Engineer: The target is a bacterial glutaredoxin family protein.

Target sequence: MKMKPKARVVLYSKPGCHLCEEMKEEMNRAGCSDLYELEEINIEDDSDLFARYRYEIPVLSINGVEAFRHHLRADEFRNYVTGLVKP

Starting binder: GLLSKKERKRREAERVIKEILREVVGDRDIAEALRNDPSLKEELVRKFKERFRGYSEDEIDYFLQALLSLISDGKVPSEIIRRVGEAIEAQ

Predicted starting complex, target first:
């Protein structure tokens, strides 16, 4: 079974989250936005998500698996995503 | 005085953070202690909210997120205290 050409990336965040903005900046710096689709989830919209993630955000899941928490480096993110979508 | 207002704010924040860490984990390795006893994280959050009560809820969330990130990264106590104190000073 071949990997799909785009990874599914979910970012748990909220408005005003400093570390969340920093993580998004690193993701942009990675230069691989054509290899994934991003869904940003505001944890304030769901009380279970808020209780779980309030002090842990940003949390990044890729293809249903938590891949990064608190921060990431652009090169690590690019390598992770590329490994999922390219043979 | 001898120190700027911002520097006094930072030093006070550092003193308070140091006291909180000592009260919650004592001399134990912070990251290991929190892994072995999840209730310590709840106590850490509670004490932090109490001691920094004059800040907004969003500000306290940010400070705690920064604190927990540095602990998760395995930073030594002096670096954790300094960097969170800087975050508090900047607010």
């Amino acid at each position: 079974m071949k990997m799909k050409p785009k990874a599914r990336v979910v970012l748990y965040s909220k408005p005003g989250c400093h570390l969340c903005e920093e993580m998004k900046e690193e993701m942009n710096r990675a230069g691989c936005s054509d290899l994934y689709e991003l869904e940003e989830i505001n944890i304030e919209d769901d009380s279970d998500l808020f209780a779980r993630y309030r002090y842990e955000i940003p949390v990044l899941s890729i293809n249903g698996v938590e891949a990064f928490r608190h921060h990431l480096r652009a090169d690590e993110f690019r390598n992770y995503v590329t490994g999922l979508v390219k043979p | 005085g001898l120190l700027s207002k911002k520097e006094r704010k930072r030093r006070e924040a550092e003193r308070v953070i140091k006291e909180i860490l000592r009260e919650v984990v004592g001399d134990r390795d912070i990251a290991e202690a929190l892994r072995n006893d999840p209730s310590l994280k709840e106590e850490l959050v509670r004490k932090f909210k109490e001691r920094f009560r004059g800040y907004s809820e969003d500000e306290i969330d940010y400070f705690l997120q920064a604190l927990l990130s540095l602990i998760s990264d395995g930073k030594v106590p002096s670096e954790i205290i300094r960097r969170v104190g800087e975050a508090i000073e900047a607010q």

Every structure here, and every gain, loss or lack of change, is a computational estimate rather than a measurement.

The first step is K49V in binder helix 3. The lysine hydrogen-bonds to target Y55 but lies near the like charge of target R54. What happens?

Analyst: Predicted affinity decreases sharply, and the variant cannot be placed reliably on the target. Valine removes the possible repulsion along with the hydrogen bond, so the lysine's reach and bonding probably outweigh the cost of its charge.

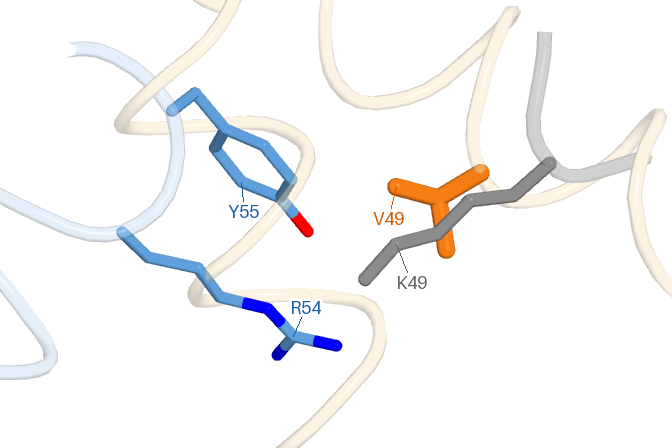
K49V is overlaid on the earlier pose near target R54 and Y55, with the old side chain gray, the new one orange and target residues blue. Only one of the repeated predictions is pictured each time, with dashes for its possible hydrogen bonds; the discussion ignores those that don't recur across predictions.

Engineer: What about Q91L? This glutamine ends the binder chain and has no consistent contact with the target.

Analyst: It scores about level with the starting design, which remains the current lead. Leucine finds no steady partner either, which likely explains the indifference.

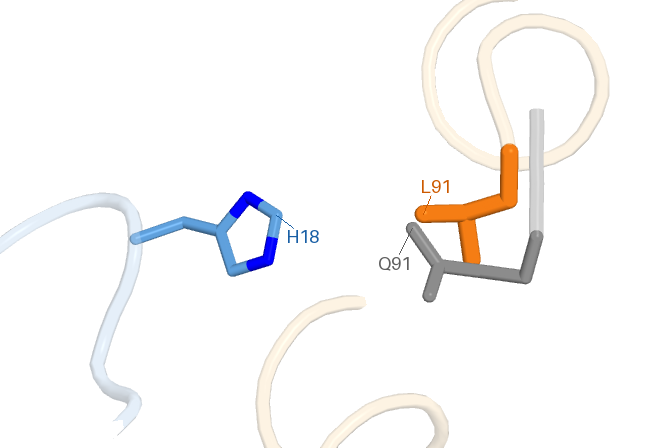
Q91L is shown with target H18.

Engineer: Q65D changes a helix 4 glutamine that hydrogen-bonds to the backbone of target R54 and rests against target Y55.

Analyst: The variant is a much poorer predicted binder, with no dependable binding geometry. Aspartate is shorter, charged and unable to donate a hydrogen bond, so it probably cannot reproduce the amide's link to the backbone.

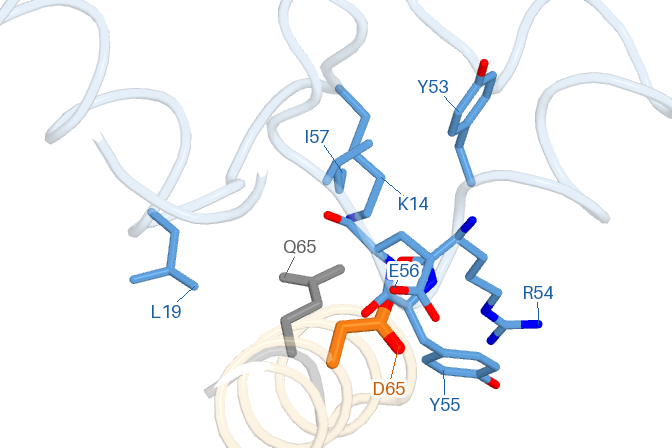
Q65D is overlaid on the earlier pose among target K14, L19 and Y53 through I57.

Engineer: Next door, binder L64 also lies against target Y55. How does L64M fare?

Analyst: The modelled interaction gets far weaker, and the arrangement of the complex becomes uncertain. Both residues are hydrophobic, which suggests that leucine's branched shape suits the ring better than a flexible methionine does.

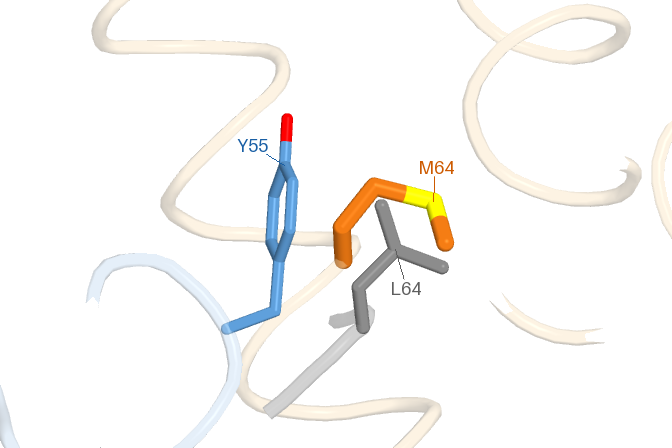
L64M appears beside target Y55.

Engineer: Further along helix 4, D73 touches target H71 and hydrogen-bonds to it. What does D73N do?

Analyst: Predicted affinity is essentially unchanged, and the mutation is not kept. Asparagine only grazes the histidine, so the original hydrogen bond and negative charge appear to contribute little.

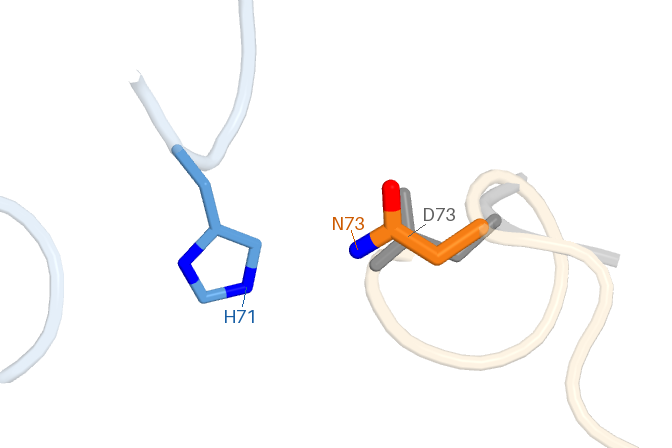
D73N appears beside target H71.

Engineer: Now V45T, K49F, D61N and L68F come together. Binder V45 and L68 sit against target Y55, binder K49 hydrogen-bonds to it, and binder D61 forms a salt bridge with target R54.

Analyst: The calculation strongly disfavors the set and gives no trustworthy placement. Giving up both the hydrogen bond and the charge pair is a plausible cause, but the blame cannot be assigned to any one mutation.

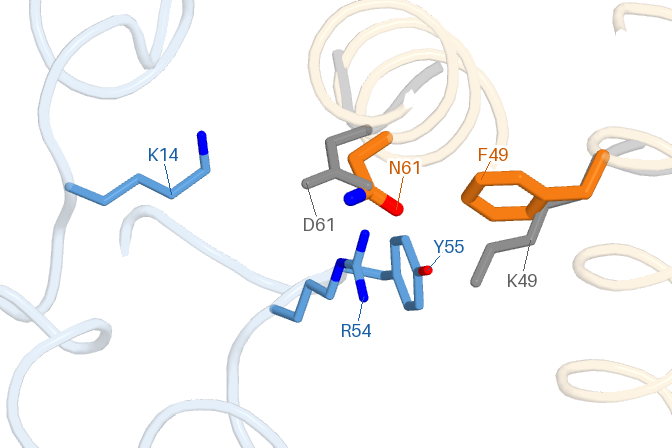
D61N and K49F are overlaid on the earlier pose near target K14, R54 and Y55.

Engineer: And D61A alone? Besides pairing with the charge of target R54, this helix 4 aspartate lies snugly against that residue.

Analyst: It scores far below the current lead, and its position on the target is unresolved. Alanine has neither the charge nor the reach of aspartate, pointing to the arginine pairing as an anchor.

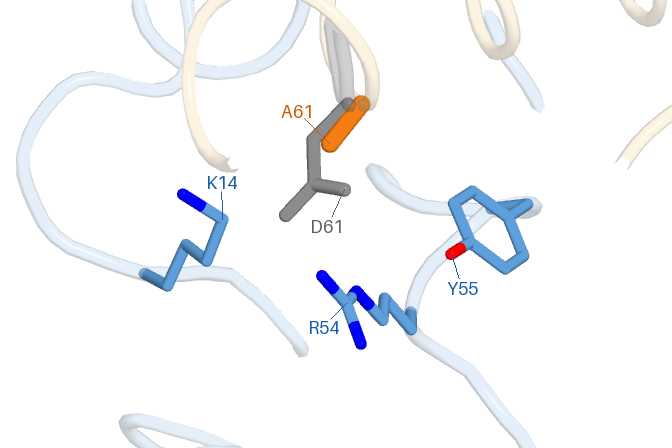
D61A is overlaid on the earlier pose near target K14, R54 and Y55.

Engineer: The next step combines Y55K, Q65E, L68V and D73Y. The binder's own Y55 is a loop residue without a steady target contact. Binder Q65 and L68 meet target Y55, Q65 also bonds to the target backbone, and D73 engages target H71.

Analyst: This is a poorer predicted binder, too uncertainly placed for new contacts to be read. Glutamate lacks glutamine's hydrogen bond donor and valine offers less surface than leucine. Either could hurt, though the effects are not separated.

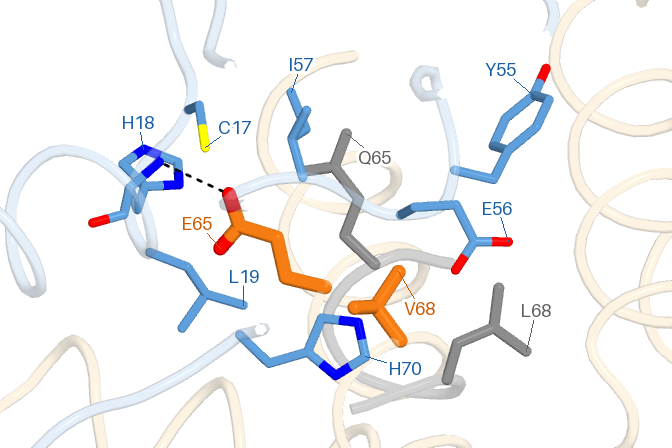
Q65E and L68V are shown with target C17, H18, L19, Y55, E56, I57 and H70.

Engineer: What about L68F by itself, replacing the helix 4 leucine that leans on target Y55?

Analyst: Predicted affinity increases, and this becomes the current lead. Phenylalanine meets the same tyrosine, probably covering it more fully with its broad aromatic face. The mutation was also in a strongly disfavored set, so a group's result can conceal a useful member.

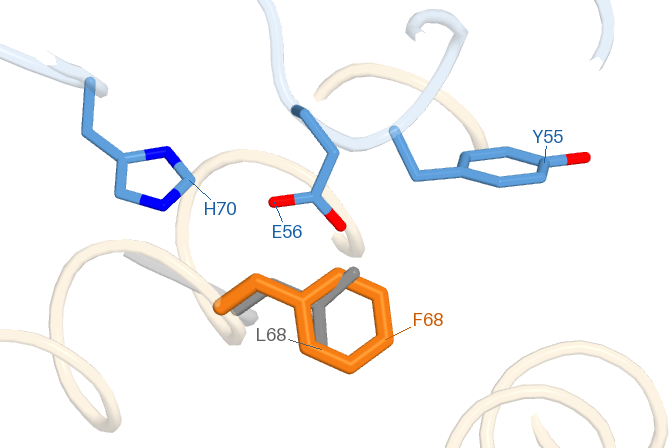
L68F is shown with target Y55, E56 and H70.

Engineer: On that background comes A66L. The alanine, in helix 4, just brushes target L19.

Analyst: The modelled interaction gets stronger, so L66 joins F68 in the current lead. Leucine still makes only slight contact with target L19. It may improve the local hydrophobic fit, but the contacts do not explain the gain.

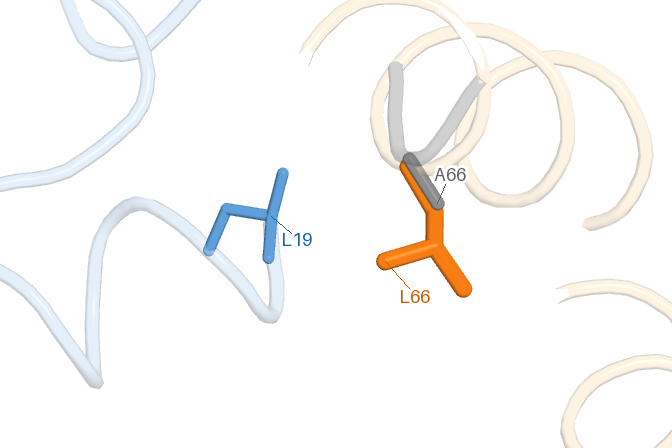
A66L appears beside target L19.

Engineer: Q65Y puts a ring where glutamine touches target Y55 and bonds to the backbone of target R54. How does that compare?

Analyst: It scores far below the current lead, with no well-defined complex. Tyrosine is probably too bulky and rigid to put its polar group where the amide sat. An aromatic residue that helps at one position beside target Y55 need not help at another.

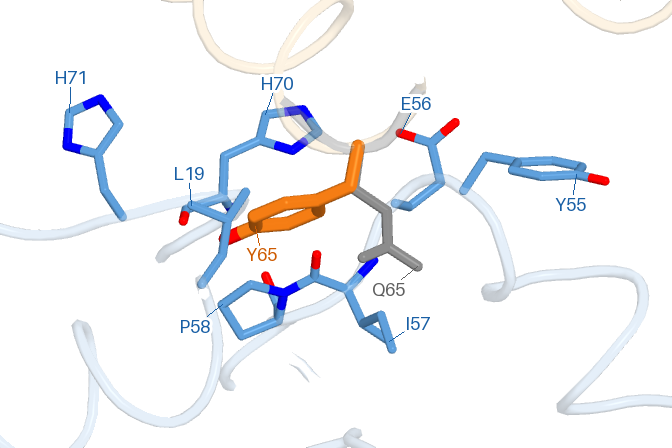
Q65Y is overlaid on the earlier pose among target L19, Y55 through P58, H70 and H71.

Engineer: Consider K41E, K49I, E57N and F68Q. Binder K41 and E57 form salt bridges with target E56 and R54, respectively, while binder K49 and F68 contact target Y55.

Analyst: Predicted affinity decreases steeply, and no reliable binding mode emerges. K41E would face an acid with another acid, while the others remove a hydrogen bond donor, a complementary charge and an aromatic surface. Any of these might contribute.

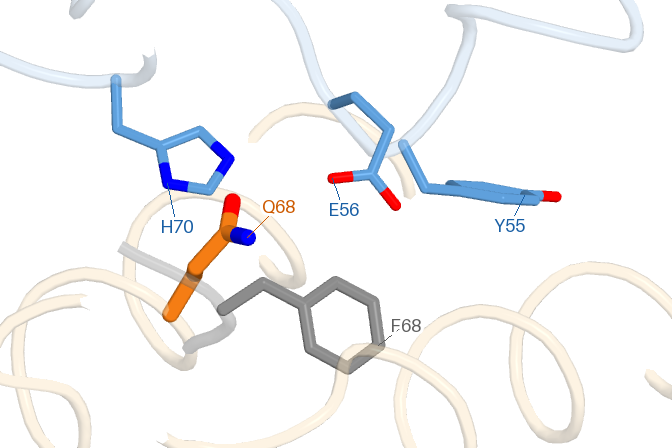
F68Q is shown with target Y55, E56 and H70.

Engineer: How about Q65D, F68V, D73Y and E79K? The first three positions contact target R54, Y55 and H71 between them, while E79 in helix 5 has no lasting target partner.

Analyst: The combination is heavily disfavored by the calculation, and its orientation is unclear. Q65D was very costly alone and could be enough to account for this, so little can be inferred about the rest.

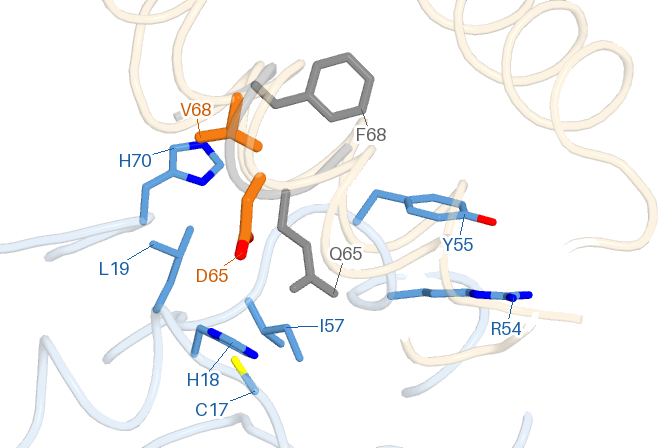
Q65D and F68V are overlaid on the earlier pose near target C17, H18, L19, R54, Y55, I57 and H70.

Engineer: Then come E7R, I30P, D58N and L70V. Binder D58 in helix 4 has a salt bridge to target K14. The others, in helices 1, 2 and 4, make no regular target contact.

Analyst: The result is a better predicted binder, and all four mutations enter the current lead. Binder N58 only skims target K14, suggesting that this bridge is dispensable. Elsewhere, binder Y62 gains contact with target L19, and binder E57 stops lying against target R54 but keeps their salt bridge. A small shift in seating may help, though no single mutation can be credited.

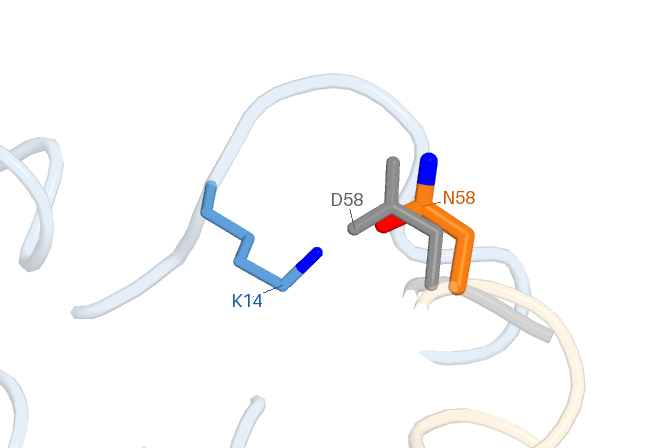
D58N appears beside target K14.

Engineer: From there, what do V45M, N58S, D61E and S72I do? Binder V45 touches target Y55 and binder D61 pairs with target R54. Binder N58 and S72 lightly contact target K14 and H70, respectively.

Analyst: The modelled interaction gets much weaker, leaving the placement in doubt. Glutamate keeps the charge at position 61 but may overshoot, and methionine or isoleucine may crowd the interface. This step cannot distinguish those explanations.

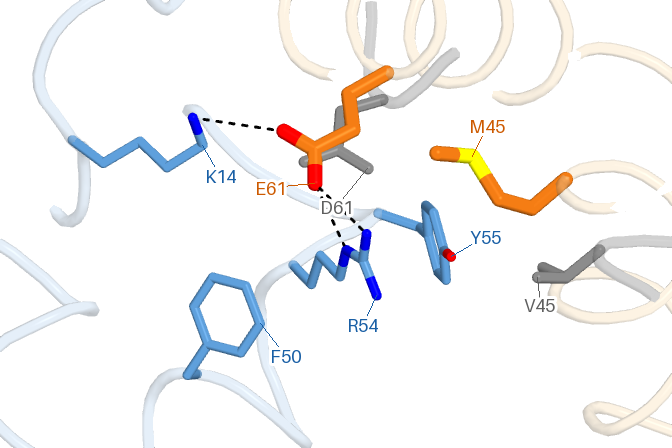
D61E and V45M are shown with target K14, F50, R54 and Y55.

Engineer: E57Y replaces the helix 4 glutamate that forms a salt bridge with target R54. What follows?

Analyst: Predicted affinity decreases. Tyrosine rests against the arginine, but the salt bridge is gone. Surface contact apparently does not make up for the opposite charge here.

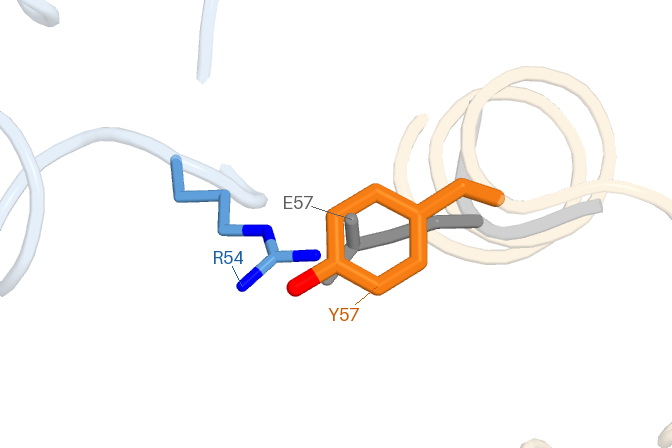
E57Y appears beside target R54.

Engineer: Q65N keeps the amide but shortens the side chain that reaches target Y55 and the backbone of target R54.

Analyst: That gives a far poorer predicted binder. Asparagine still touches target Y55, but its hydrogen bond goes to the backbone of target I57 instead, and binder D61 picks up contact with target K14. Alongside the aspartate and tyrosine results, this suggests that the site needs glutamine's length as well as its chemistry.

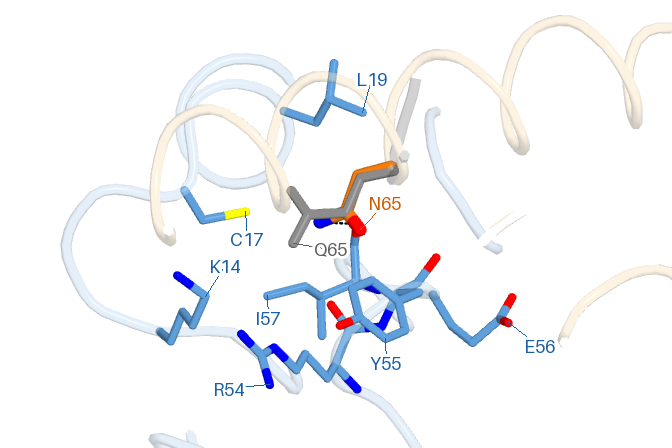
Q65N is shown with target K14, C17, L19 and R54 through I57.

Engineer: What of D61G, which removes the side chain that lies against target R54 and pairs with its charge?

Analyst: It scores far below the current lead. Glycine has only a glancing contact with target Y55. As with alanine, the missing salt bridge is the likely cost, and glycine may also loosen the helix.

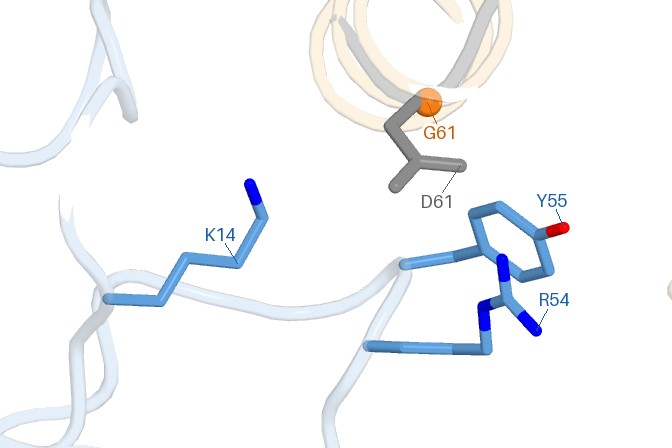
D61G is shown with target K14, R54 and Y55.

Engineer: And D61Y, exchanging that same partner of target R54 for a large aromatic residue?

Analyst: The calculation disfavors it by a wide margin. Tyrosine contacts target K14, R54 and Y55 and hydrogen-bonds to the backbone of that arginine, but offers no salt bridge. Binder K49 loses its hydrogen bond to target Y55, and binder E57 loses its own bridge. Binder Q65 switches its backbone bond from target R54 to I57 and meets target L19. The new contacts seem a poor trade for the polar network they displace.

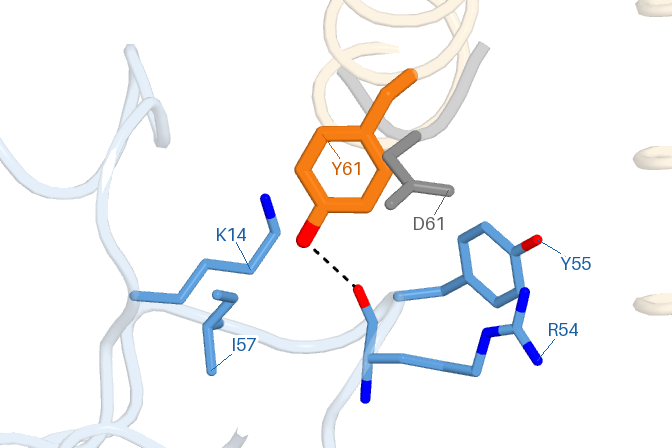
D61Y is shown with target K14, R54, Y55 and I57.

Engineer: Which design comes out best overall?

Analyst: The one carrying E7R, I30P, D58N, A66L, L68F and L70V. It is a far better predicted binder than the start, and its interface is modelled with confidence.

Final binder: GLLSKKRRKRREAERVIKEILREVVGDRDPAEALRNDPSLKEELVRKFKERFRGYSENEIDYFLQLLFSVISDGKVPSEIIRRVGEAIEAQ

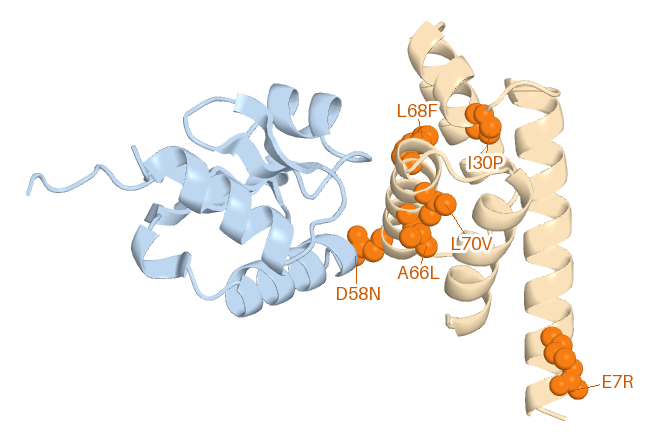
The final complex shows the target in pale blue and the binder in pale orange, with side chains that differ from the start as orange spheres.

Engineer: So what does this target want from a binder?

Analyst: The predictions favor helices 3 and 4 closing around target R54 and Y55. The arginine is best served by acidic binder residues, D61 above all and also E57, with binder Q65 bonding to its backbone. The tyrosine favors a hydrophobic surround of binder V45, branched L64 and aromatic F68, plus a hydrogen bond from K49.

Around that core, binder K41 pairs with target E56, binder Y62 covers target H18 and L19, and binder S69 meets target H70, although none is tested alone. Leucine is preferred to alanine at binder position 66, while the acids at 58 and 73 appear optional.

The predictions argue against removing the charge at binder position 57 or 61, replacing Q65, or trading K49 for a hydrophobic residue. Near target R54 and Y55, even conservative swaps such as L64M and Q65N carry a large cost in predicted affinity.